Side-Chain Requirements for a Minibinder Against a GNAT Family N-Acetyltransferase

The site considered here, on a GNAT family N-acetyltransferase from Actinomycetota, mixes acidic side chains, exposed backbone groups and small nonpolar patches. A binder must compensate the polar groups for the water it displaces while also fitting the surface between them. The starting design is a helical minibinder of 91 residues. All structures and binding effects below are computational estimates that await experimental confirmation.

Target sequence: MSEHRVWVASVAEADEVTRLLIGFRNDLGYDWPSDQSFVDGVAKLISGDSTDYLLGAIGEGPAAGVCQLRFRYGLWQAGNDCLLEDLFIEEPARGSGLGRAMTEFAIQHASTTRDSRRIELDVNEENKPALKLYESLGFGIKNSHGGRDLYLRRNLGADA

Starting binder sequence: QDYPGLSKKNRIYLKALYRQMRRLAEAESPEYKIFLLDIILNIVDILKREAEADPKMSEETRAALMADLDRIEADIERRKAEAEAEAAAEQ

Structure prediction before any mutation:
């Protein structure tokens, strides 16, 4: 089996991060946001201090996976909190274990390097492979009372 | 040993590096040493990649930081080999 490589992208790797995120949008069947919006957004986020992008590859191949980690102070954690977003593996690299390797790296990186007390994510309940992966790595969906906390959204910038 | 003009993100990584090195100095088991040594090498890699890529970092700061990171990396790789040998001998 080929080795997995996972690393934190530098600002010089913004284009590779962007390419993979555009690939994710396309895989979901969307054409919004625009490619340029992703270019501009990644450039802004990768140069800031509260976002790390991870890149992942199989063997000596090019980057085939991307993940976004966002860090913020969590008042109820009394410390740093990490939001894991946009884990995406290109189709030719799926089933290789790269997604697991990237998530394991994210957990360790958030804990050791970003001093986080919690890592959290949201995932579509119909995405059974992702749910299985996250459960196997210790993520849970039930609160301390056995119920579920729901993530709710409301658009504020929709066209009139 | 200050690095003037270091970005906030790079200061976060540098503080993490020193924190793990302090933990290494207190570590006793070779398995725990290897764990810490791997974390340290990863942080060194992050800092080296950022130093090479940061357009706002002065050449003086970049050179000083890279030289220090190279020395740390060499020392940590040496210590990792020692810890691996120690772990194997205990098997």
């Amino acid at each position: 089996m080929s080795e997995h490589r996972v690393w934190v992208a530098s600002v010089a790797e913004a284009d590779e991060v962007t390419r993979l995120l555009i690939g994710f949008r396309n895989d979901l069947g969307y054409d919004w946001p625009s490619d340029q919006s992703f270019v501009d957004g990644v450039a802004k986020l990768i140069s800031g201090d509260s976002t790390d992008y991870l890149l992942g590859a199989i063997g000596e191949g090019p980057a085939a996976g991307v993940c976004q980690l966002r860090f913020r102070y969590g008042l109820w954690q009394a410390g740093n909190d990490c939001l894991l977003e946009d884990l995406f593996i290109e189709e030719p690299a799926r089933g290789s274990g790269l997604g697991r390797a990237m998530t394991e790296f994210a957990i360790q990186h958030a804990s050791t390097t970003r001093d986080s007390r919690r890592i959290e994510l949201d995932v579509n309940e119909e995405n059974k492979p992702a749910l299985k992966l996250y459960e196997s790595l210790g993520f849970g969906i039930k609160n301390s009372h056995g119920g579920r906390d729901l993530y709710l959204r409301r658009n504020l910038g929709a066209d009139a | 040993q200050d690095y003037p003009g270091l970005s906030k993100k790079n200061r976060i990584y540098l503080k993490a590096l020193y924190r793990q090195m302090r933990r290494l100095a207190e570590a006793e088991s070779p398995e725990y040493k290897i764990f810490l040594l791997d974390i340290i090498l990863n942080i060194v890699d992050i800092l080296k990649r950022e130093a090479e890529a940061d357009p706002k970092m002065s050449e003086e700061t970049r050179a000083a930081l890279m030289a220090d990171l190279d020395r740390i990396e060499a020392d940590i790789e040496r210590r990792k080999a020692e810890a691996e040998a120690e772990a194997a001998a205990e098997q």

The binder's first helix faces target Asp49, Asp52 and the stretch from Thr112 to Asp115. Its second helix runs from target Thr112 and Phe105 to the segment between Trp7 and Glu13. Each variant is compared with the parent sequence, the best design so far, and all mutations are in the binder.

(1) Isoleucine 12 is changed to valine, glutamine 20 to serine and isoleucine 39 to threonine. Ile12 grazes target Asp49, Thr113 and Arg114, Gln20 hydrogen-bonds to the backbone of target Thr112, and Ile39 rests against that threonine. Predicted binding after these mutations is reduced, and the parent stands. Val12 meets target Arg114 and Thr39 retains its contact, but Ser20 seems too short to reach. Binder Arg23 gains a salt bridge to target Asp115, which may not offset losing the bridge from binder Lys8 to target Asp49 and the packing of binder Asn42 on target Phe105.

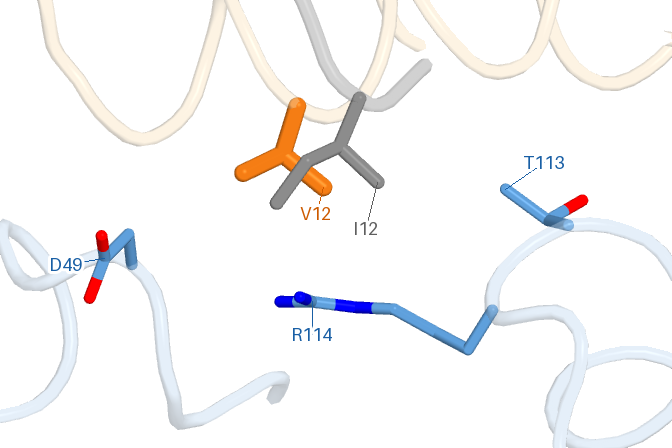
Isoleucine 12 to valine beside target Asp49, Thr113 and Arg114, with the old side chain gray, the new one orange and target residues blue. These views use one predicted model apiece and draw its polar contacts as dashes; some don't hold up in repeat predictions, and the text doesn't count them.

(2) Lysine 9 becomes tyrosine, alanine 16 serine and phenylalanine 35 threonine. Lys9 forms a salt bridge with target Asp52 and hydrogen-bonds to the backbone of target Ile46, Gly48 and Thr51. Ala16 sits against target Thr113, and Phe35 brushes target Gln108. Following these mutations, the complex is predicted to be far less stable, and they are discarded. No reliable binding mode emerges. The likeliest cause is position 9, since a neutral ring cannot replace an ammonium group surrounded by oxygen atoms.

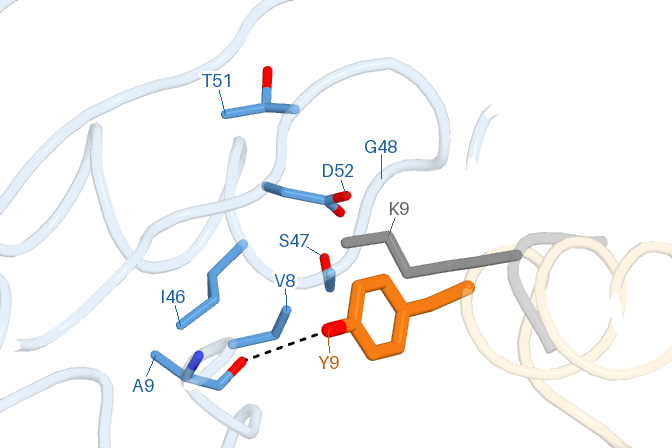
Lysine 9 to tyrosine near target Ile46, Gly48, Thr51 and Asp52.

(3) Lysine 9 becomes serine, tyrosine 13 histidine and glutamine 20 threonine. Alongside the Lys9 and Gln20 contacts already described, Tyr13 hydrogen-bonds to target Asp52 and lies against target Thr113. I read the combination as a large predicted loss for binding, so the parent is kept. The binder cannot be placed with confidence. All three replacements are shorter, and both partners of target Asp52 change at once, which probably strips that carboxylate of support.

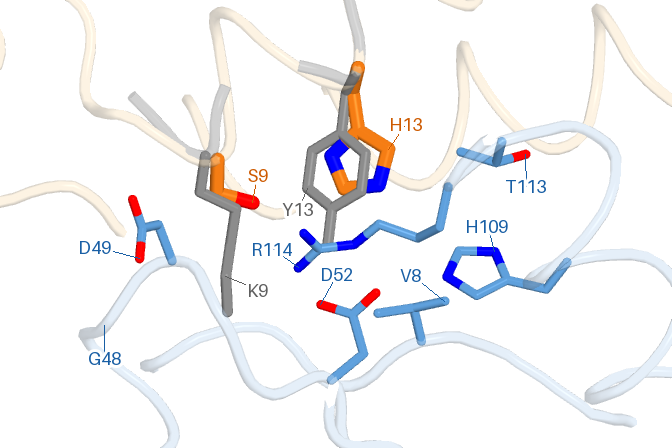
Lysine 9 to serine and tyrosine 13 to histidine, overlaid on the parent's pose near target Asp49, Asp52 and Thr113.

(4) Arginine 19 becomes alanine, alanine 53 glycine and aspartate 54 serine. Arg19 hydrogen-bonds to the backbone of target Thr112 and contacts target Asp115, Ala53 rests on target Ala12, and Asp54 skims target Val11. The variant's computed affinity is roughly maintained, and the parent is not replaced. Ala19 and Ser54 have no lasting contacts, while Gly53 only grazes target Ala12. The original interactions therefore appear peripheral.

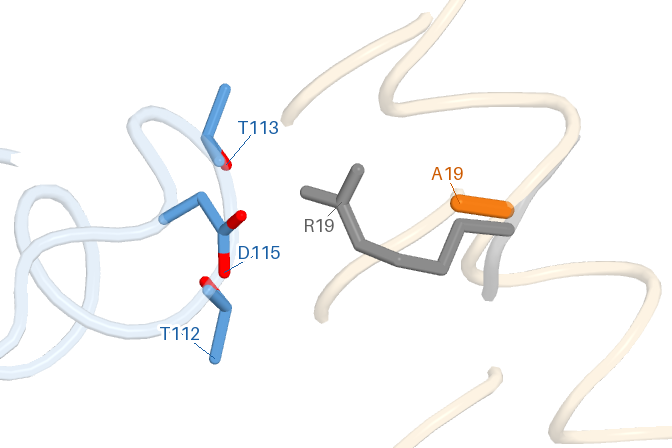
Arginine 19 to alanine near target Thr112, Thr113 and Asp115.

(5) Aspartate 2 becomes glutamine, glutamine 20 asparagine and isoleucine 43 glutamine. Asp2 has no steady partner, Gln20 bonds to the backbone of target Thr112, and Ile43 packs against target Thr113. Should these mutations be adopted, the target is expected to be held about as tightly, so the parent remains. Asn20 preserves the backbone bond, although binder Arg19 loses its own, and Gln43 hydrogen-bonds to target Thr113. Threonine offers both a methyl and a hydroxyl, which may explain why either kind of neighbor is tolerated.

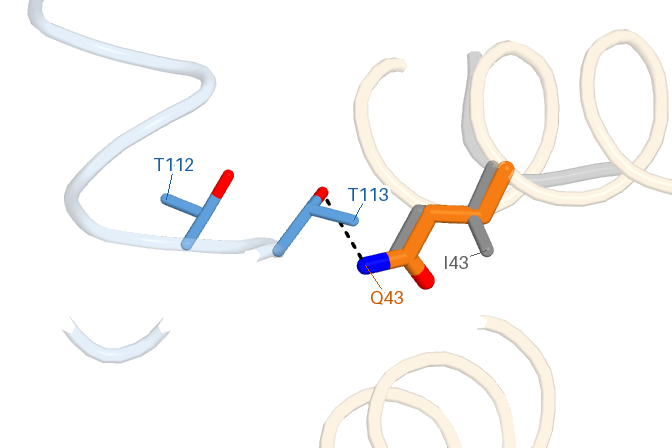
Isoleucine 43 to glutamine beside target Thr112 and Thr113.

(6) Arginine 49 becomes tyrosine, glutamate 50 methionine and alanine 53 valine. Arg49 lies against target Trp7 and forms a salt bridge with target Glu13, while Glu50 and Ala53 contact target Ser10 and Ala12, respectively. Modelled binding after these mutations is sharply reduced, and none is retained. Met50 still meets target Ser10, but Tyr49 and Val53 make only glancing contacts. Arginine can both cover an indole ring and pair with a carboxylate, and losing that double role plausibly contributes.

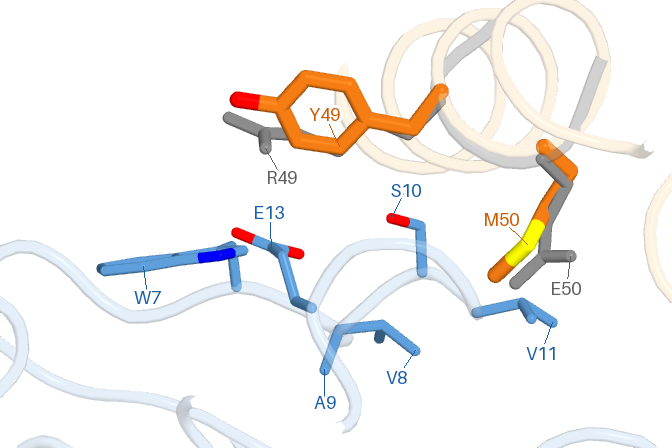
Arginine 49 to tyrosine and glutamate 50 to methionine along target Trp7, Ser10 and Glu13.

(7) Arginine 19 becomes lysine, glutamate 50 phenylalanine and methionine 66 leucine. Arg19 contacts target Thr112 and Asp115, Glu50 contacts target Ser10, and Met66, in the third helix, has no steady target contact. Following these mutations, the complex is predicted to be more stable, and the variant becomes the parent sequence. Lys19 forms a salt bridge with target Asp115, Phe50 covers target Val8 and Ser10, and Leu66 stays off the interface. Binder Tyr13 also gains a hydrogen bond to target His109 and packing against His109 and Arg114. Exchanging a carboxylate for a ring beside a valine should favor burial, although no mutation is tested alone.

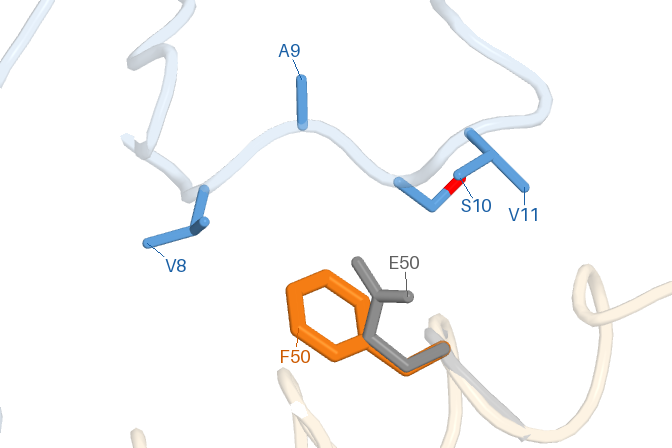
Glutamate 50 to phenylalanine near target Val8, Ala9, Ser10 and Val11.

(8) Aspartate 2 becomes lysine, serine 29 glutamate and glutamate 77 arginine. None of the original residues steadily touches the target. As I see it, the predicted effect on binding is negligible, and the parent is unchanged. The replacements also lack contacts, suggesting that charge at these remote positions matters little.

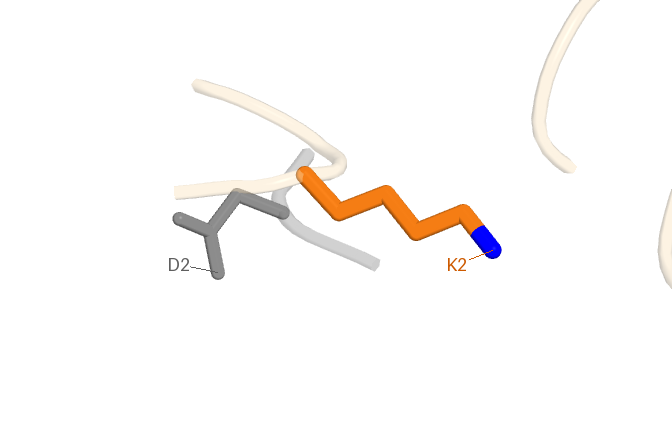
Aspartate 2 to lysine, with no target residue close enough to be drawn.

(9) Aspartate 38 becomes asparagine, isoleucine 46 alanine and lysine 48 glutamine. Of these second-helix residues, only Ile46 engages the target, at Val8. The variant's predicted affinity increases, and it becomes the parent sequence. Ala46 still meets target Val8, while Asn38 and Gln48 have no partners. Binder Ile39 gains contact with target Gln108, but binder Gln20 loses its backbone bond and binder Tyr13 its packing on target Arg114. A smaller residue at 46 may let the helix settle differently, though the contacts do not clearly explain the gain.

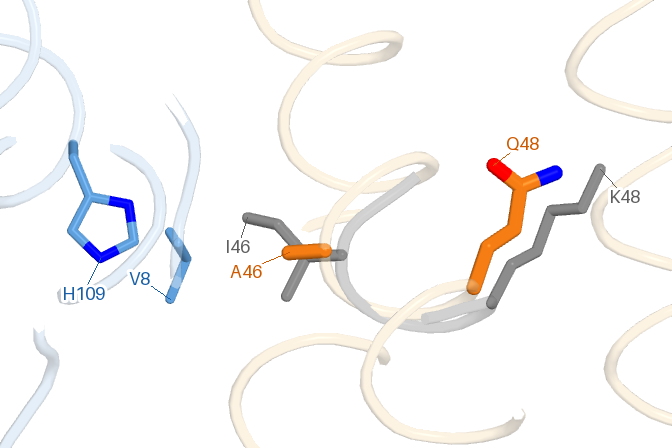
Isoleucine 46 to alanine and lysine 48 to glutamine, with target Val8 and His109.

(10) Tyrosine 13 becomes asparagine, glutamate 52 lysine and arginine 71 lysine. Tyr13 now hydrogen-bonds to target Asp52 and His109 and packs against His109 and Thr113, whereas the other two residues lack steady contacts. Were these mutations adopted, the target would be held far more weakly by prediction, so the parent stands. No dependable complex is obtained. As the only interface mutation, Asn13 is the chief suspect, being polar but probably too short to span tyrosine's partners.

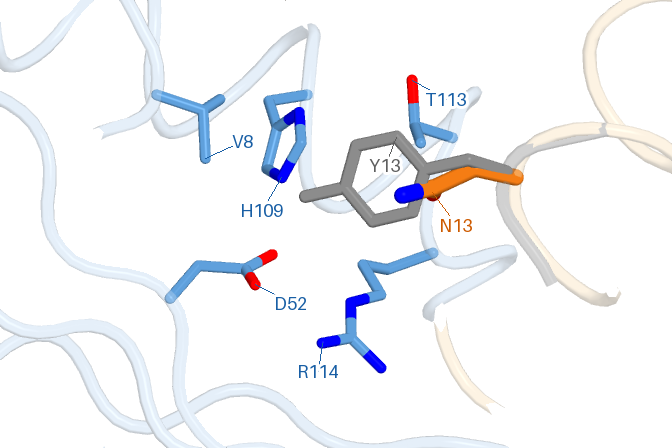
Tyrosine 13 to asparagine, overlaid on the parent's pose near target Asp52, His109 and Thr113.

(11) Tyrosine 13 becomes leucine, lysine 19 arginine and phenylalanine 50 methionine. Tyr13 links target Asp52 and His109, Lys19 pairs with target Asp115, and Phe50 covers target Val8 and Ser10. Computed binding after these mutations is greatly reduced, and they are dropped. Leu13 and Met50 touch the target only lightly. Arg19 gives up the salt bridge and, like binder Gln20, bonds to the backbone of target Thr112. Those bonds apparently cannot compensate, and Leu13 suggests that hydrophobicity alone is insufficient at that position.

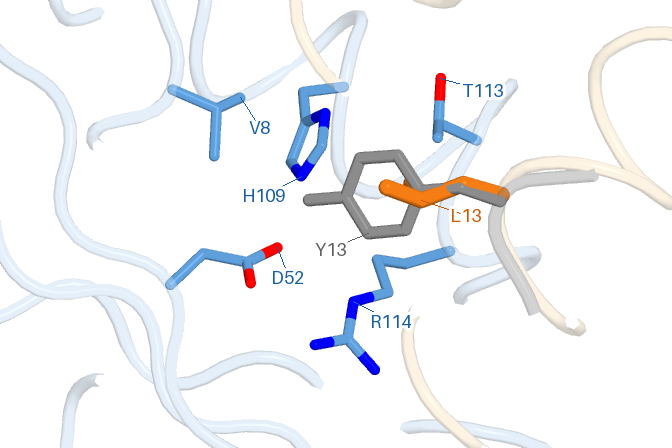
Tyrosine 13 to leucine among target Asp52, His109 and Thr113.

(12) Tyrosine 13 becomes leucine, arginine 49 phenylalanine and phenylalanine 50 tyrosine. The original residues engage target Asp52 and His109, Trp7 and Glu13, and Val8 and Ser10, respectively. Following these mutations, the modelled complex is much less stable, and the parent is retained. The binder's placement is uncertain. Leu13 cannot hydrogen-bond through its side chain and Phe49 cannot form a salt bridge, so both helices probably lose a polar anchor, leaving Tyr50 impossible to judge.

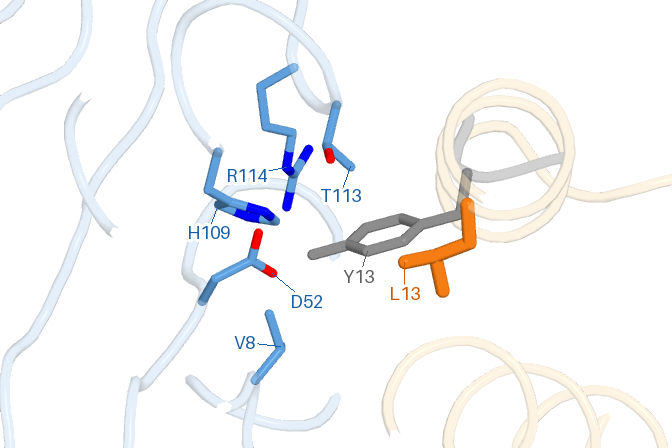
Tyrosine 13 to leucine near target Val8, Asp52, His109 and Arg114.

(13) Tyrosine 13 becomes threonine, isoleucine 39 phenylalanine and asparagine 42 histidine. Tyr13 bonds to target Asp52 and His109, Ile39 lies against target Gln108 and Thr112, and Asn42 against target Phe105. I take this as a large predicted loss for binding, and it is not carried forward. No convincing pose is found. Threonine's hydroxyl probably sits too near the backbone to stand in for tyrosine's, and the two new rings may crowd the target helix.

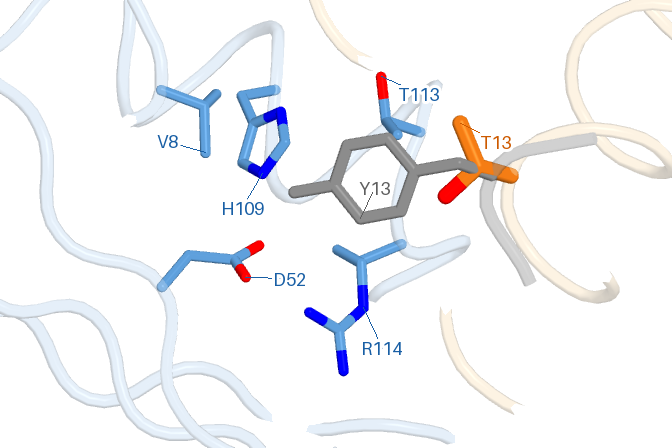
Tyrosine 13 to threonine near target Asp52, His109 and Thr113.

(14) Lysine 8 becomes isoleucine, isoleucine 43 tyrosine and alanine 53 valine. Lys8 forms a salt bridge with target Asp49, Ile43 contacts target Thr113, and Ala53 contacts target Ala12. The variant's predicted affinity falls steeply, so the parent remains. Without a trustworthy pose, the cause is unresolved, but the mutations remove a charge pair and add bulk at two existing contacts.

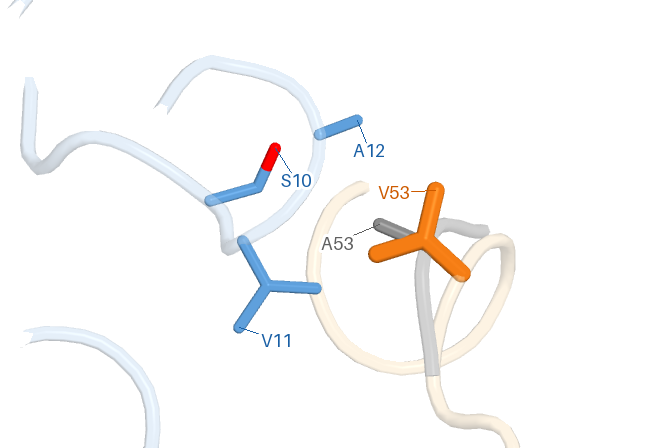
Alanine 53 to valine beside target Ser10, Val11 and Ala12.

(15) Lysine 8 becomes tyrosine, glutamine 20 lysine and alanine 53 glycine. Lys8 pairs with target Asp49, Gln20 now only brushes target Thr112, and Ala53 rests on target Ala12. Should these mutations be adopted, the target is expected to be held more weakly, and the parent is kept. Tyr8 contacts target Asp49 without a salt bridge, Lys20 packs against target Thr112, and Gly53 skims target Val11 and Ala12. Since glycine was tolerated in variant 4, the lost charge pair is a likelier cause, although Lys20 may contribute.

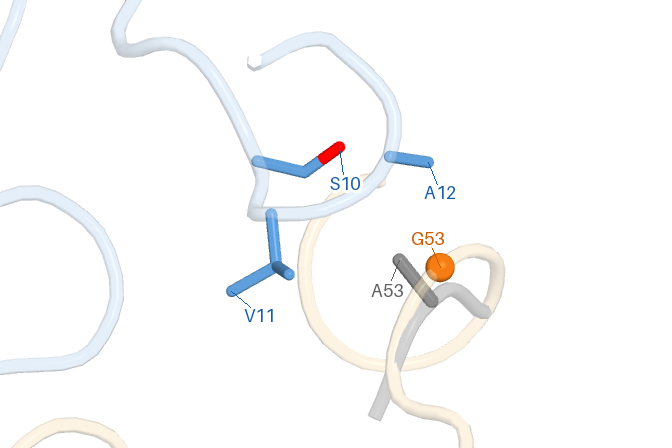
Alanine 53 to glycine beside target Ser10, Val11 and Ala12.

The best design overall is variant 9, which carries Lys19, Phe50 and Leu66 from variant 7 together with Asn38, Ala46 and Gln48. Its interface is modelled with confidence, and it is predicted to bind far better than the starting design.

Final binder sequence: QDYPGLSKKNRIYLKALYKQMRRLAEAESPEYKIFLLNIILNIVDALQRFAEADPKMSEETRAALLADLDRIEADIERRKAEAEAEAAAEQ

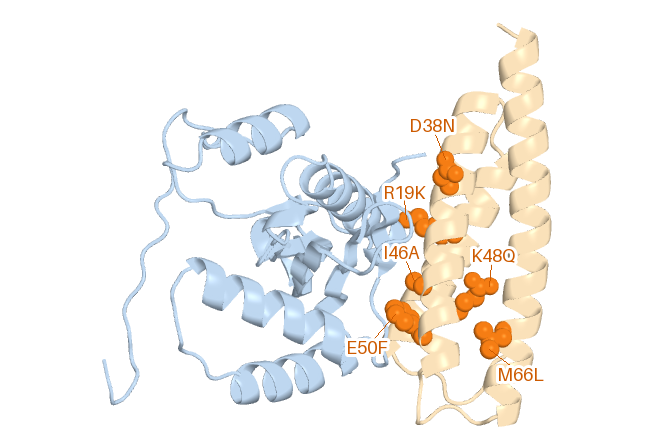
The final complex, with the target pale blue, the binder pale orange and side chains that differ from the start as orange spheres.

Because mutations were always combined, assignments to single positions remain inferences. On the first helix, the predictions favor Lys9 for target Asp52 and the nearby backbone, Lys8 for target Asp49, and Tyr13, whose ring and hydroxyl together engage target Asp52, His109 and Thr113. Lys19 suits target Asp115, though that position appears less critical. On the second helix, they favor Arg49 for target Trp7 and Glu13, Phe50 over target Val8 and Ser10, and alanine at 46 and 53, with Ile39, Asn42 and Ile43 lining the target helix. Position 43 also tolerates glutamine. The changes to avoid are removing the positive charge at 8, 9 or 49, shortening Tyr13 and, less certainly, adding bulk at 39, 42, 43 or 53.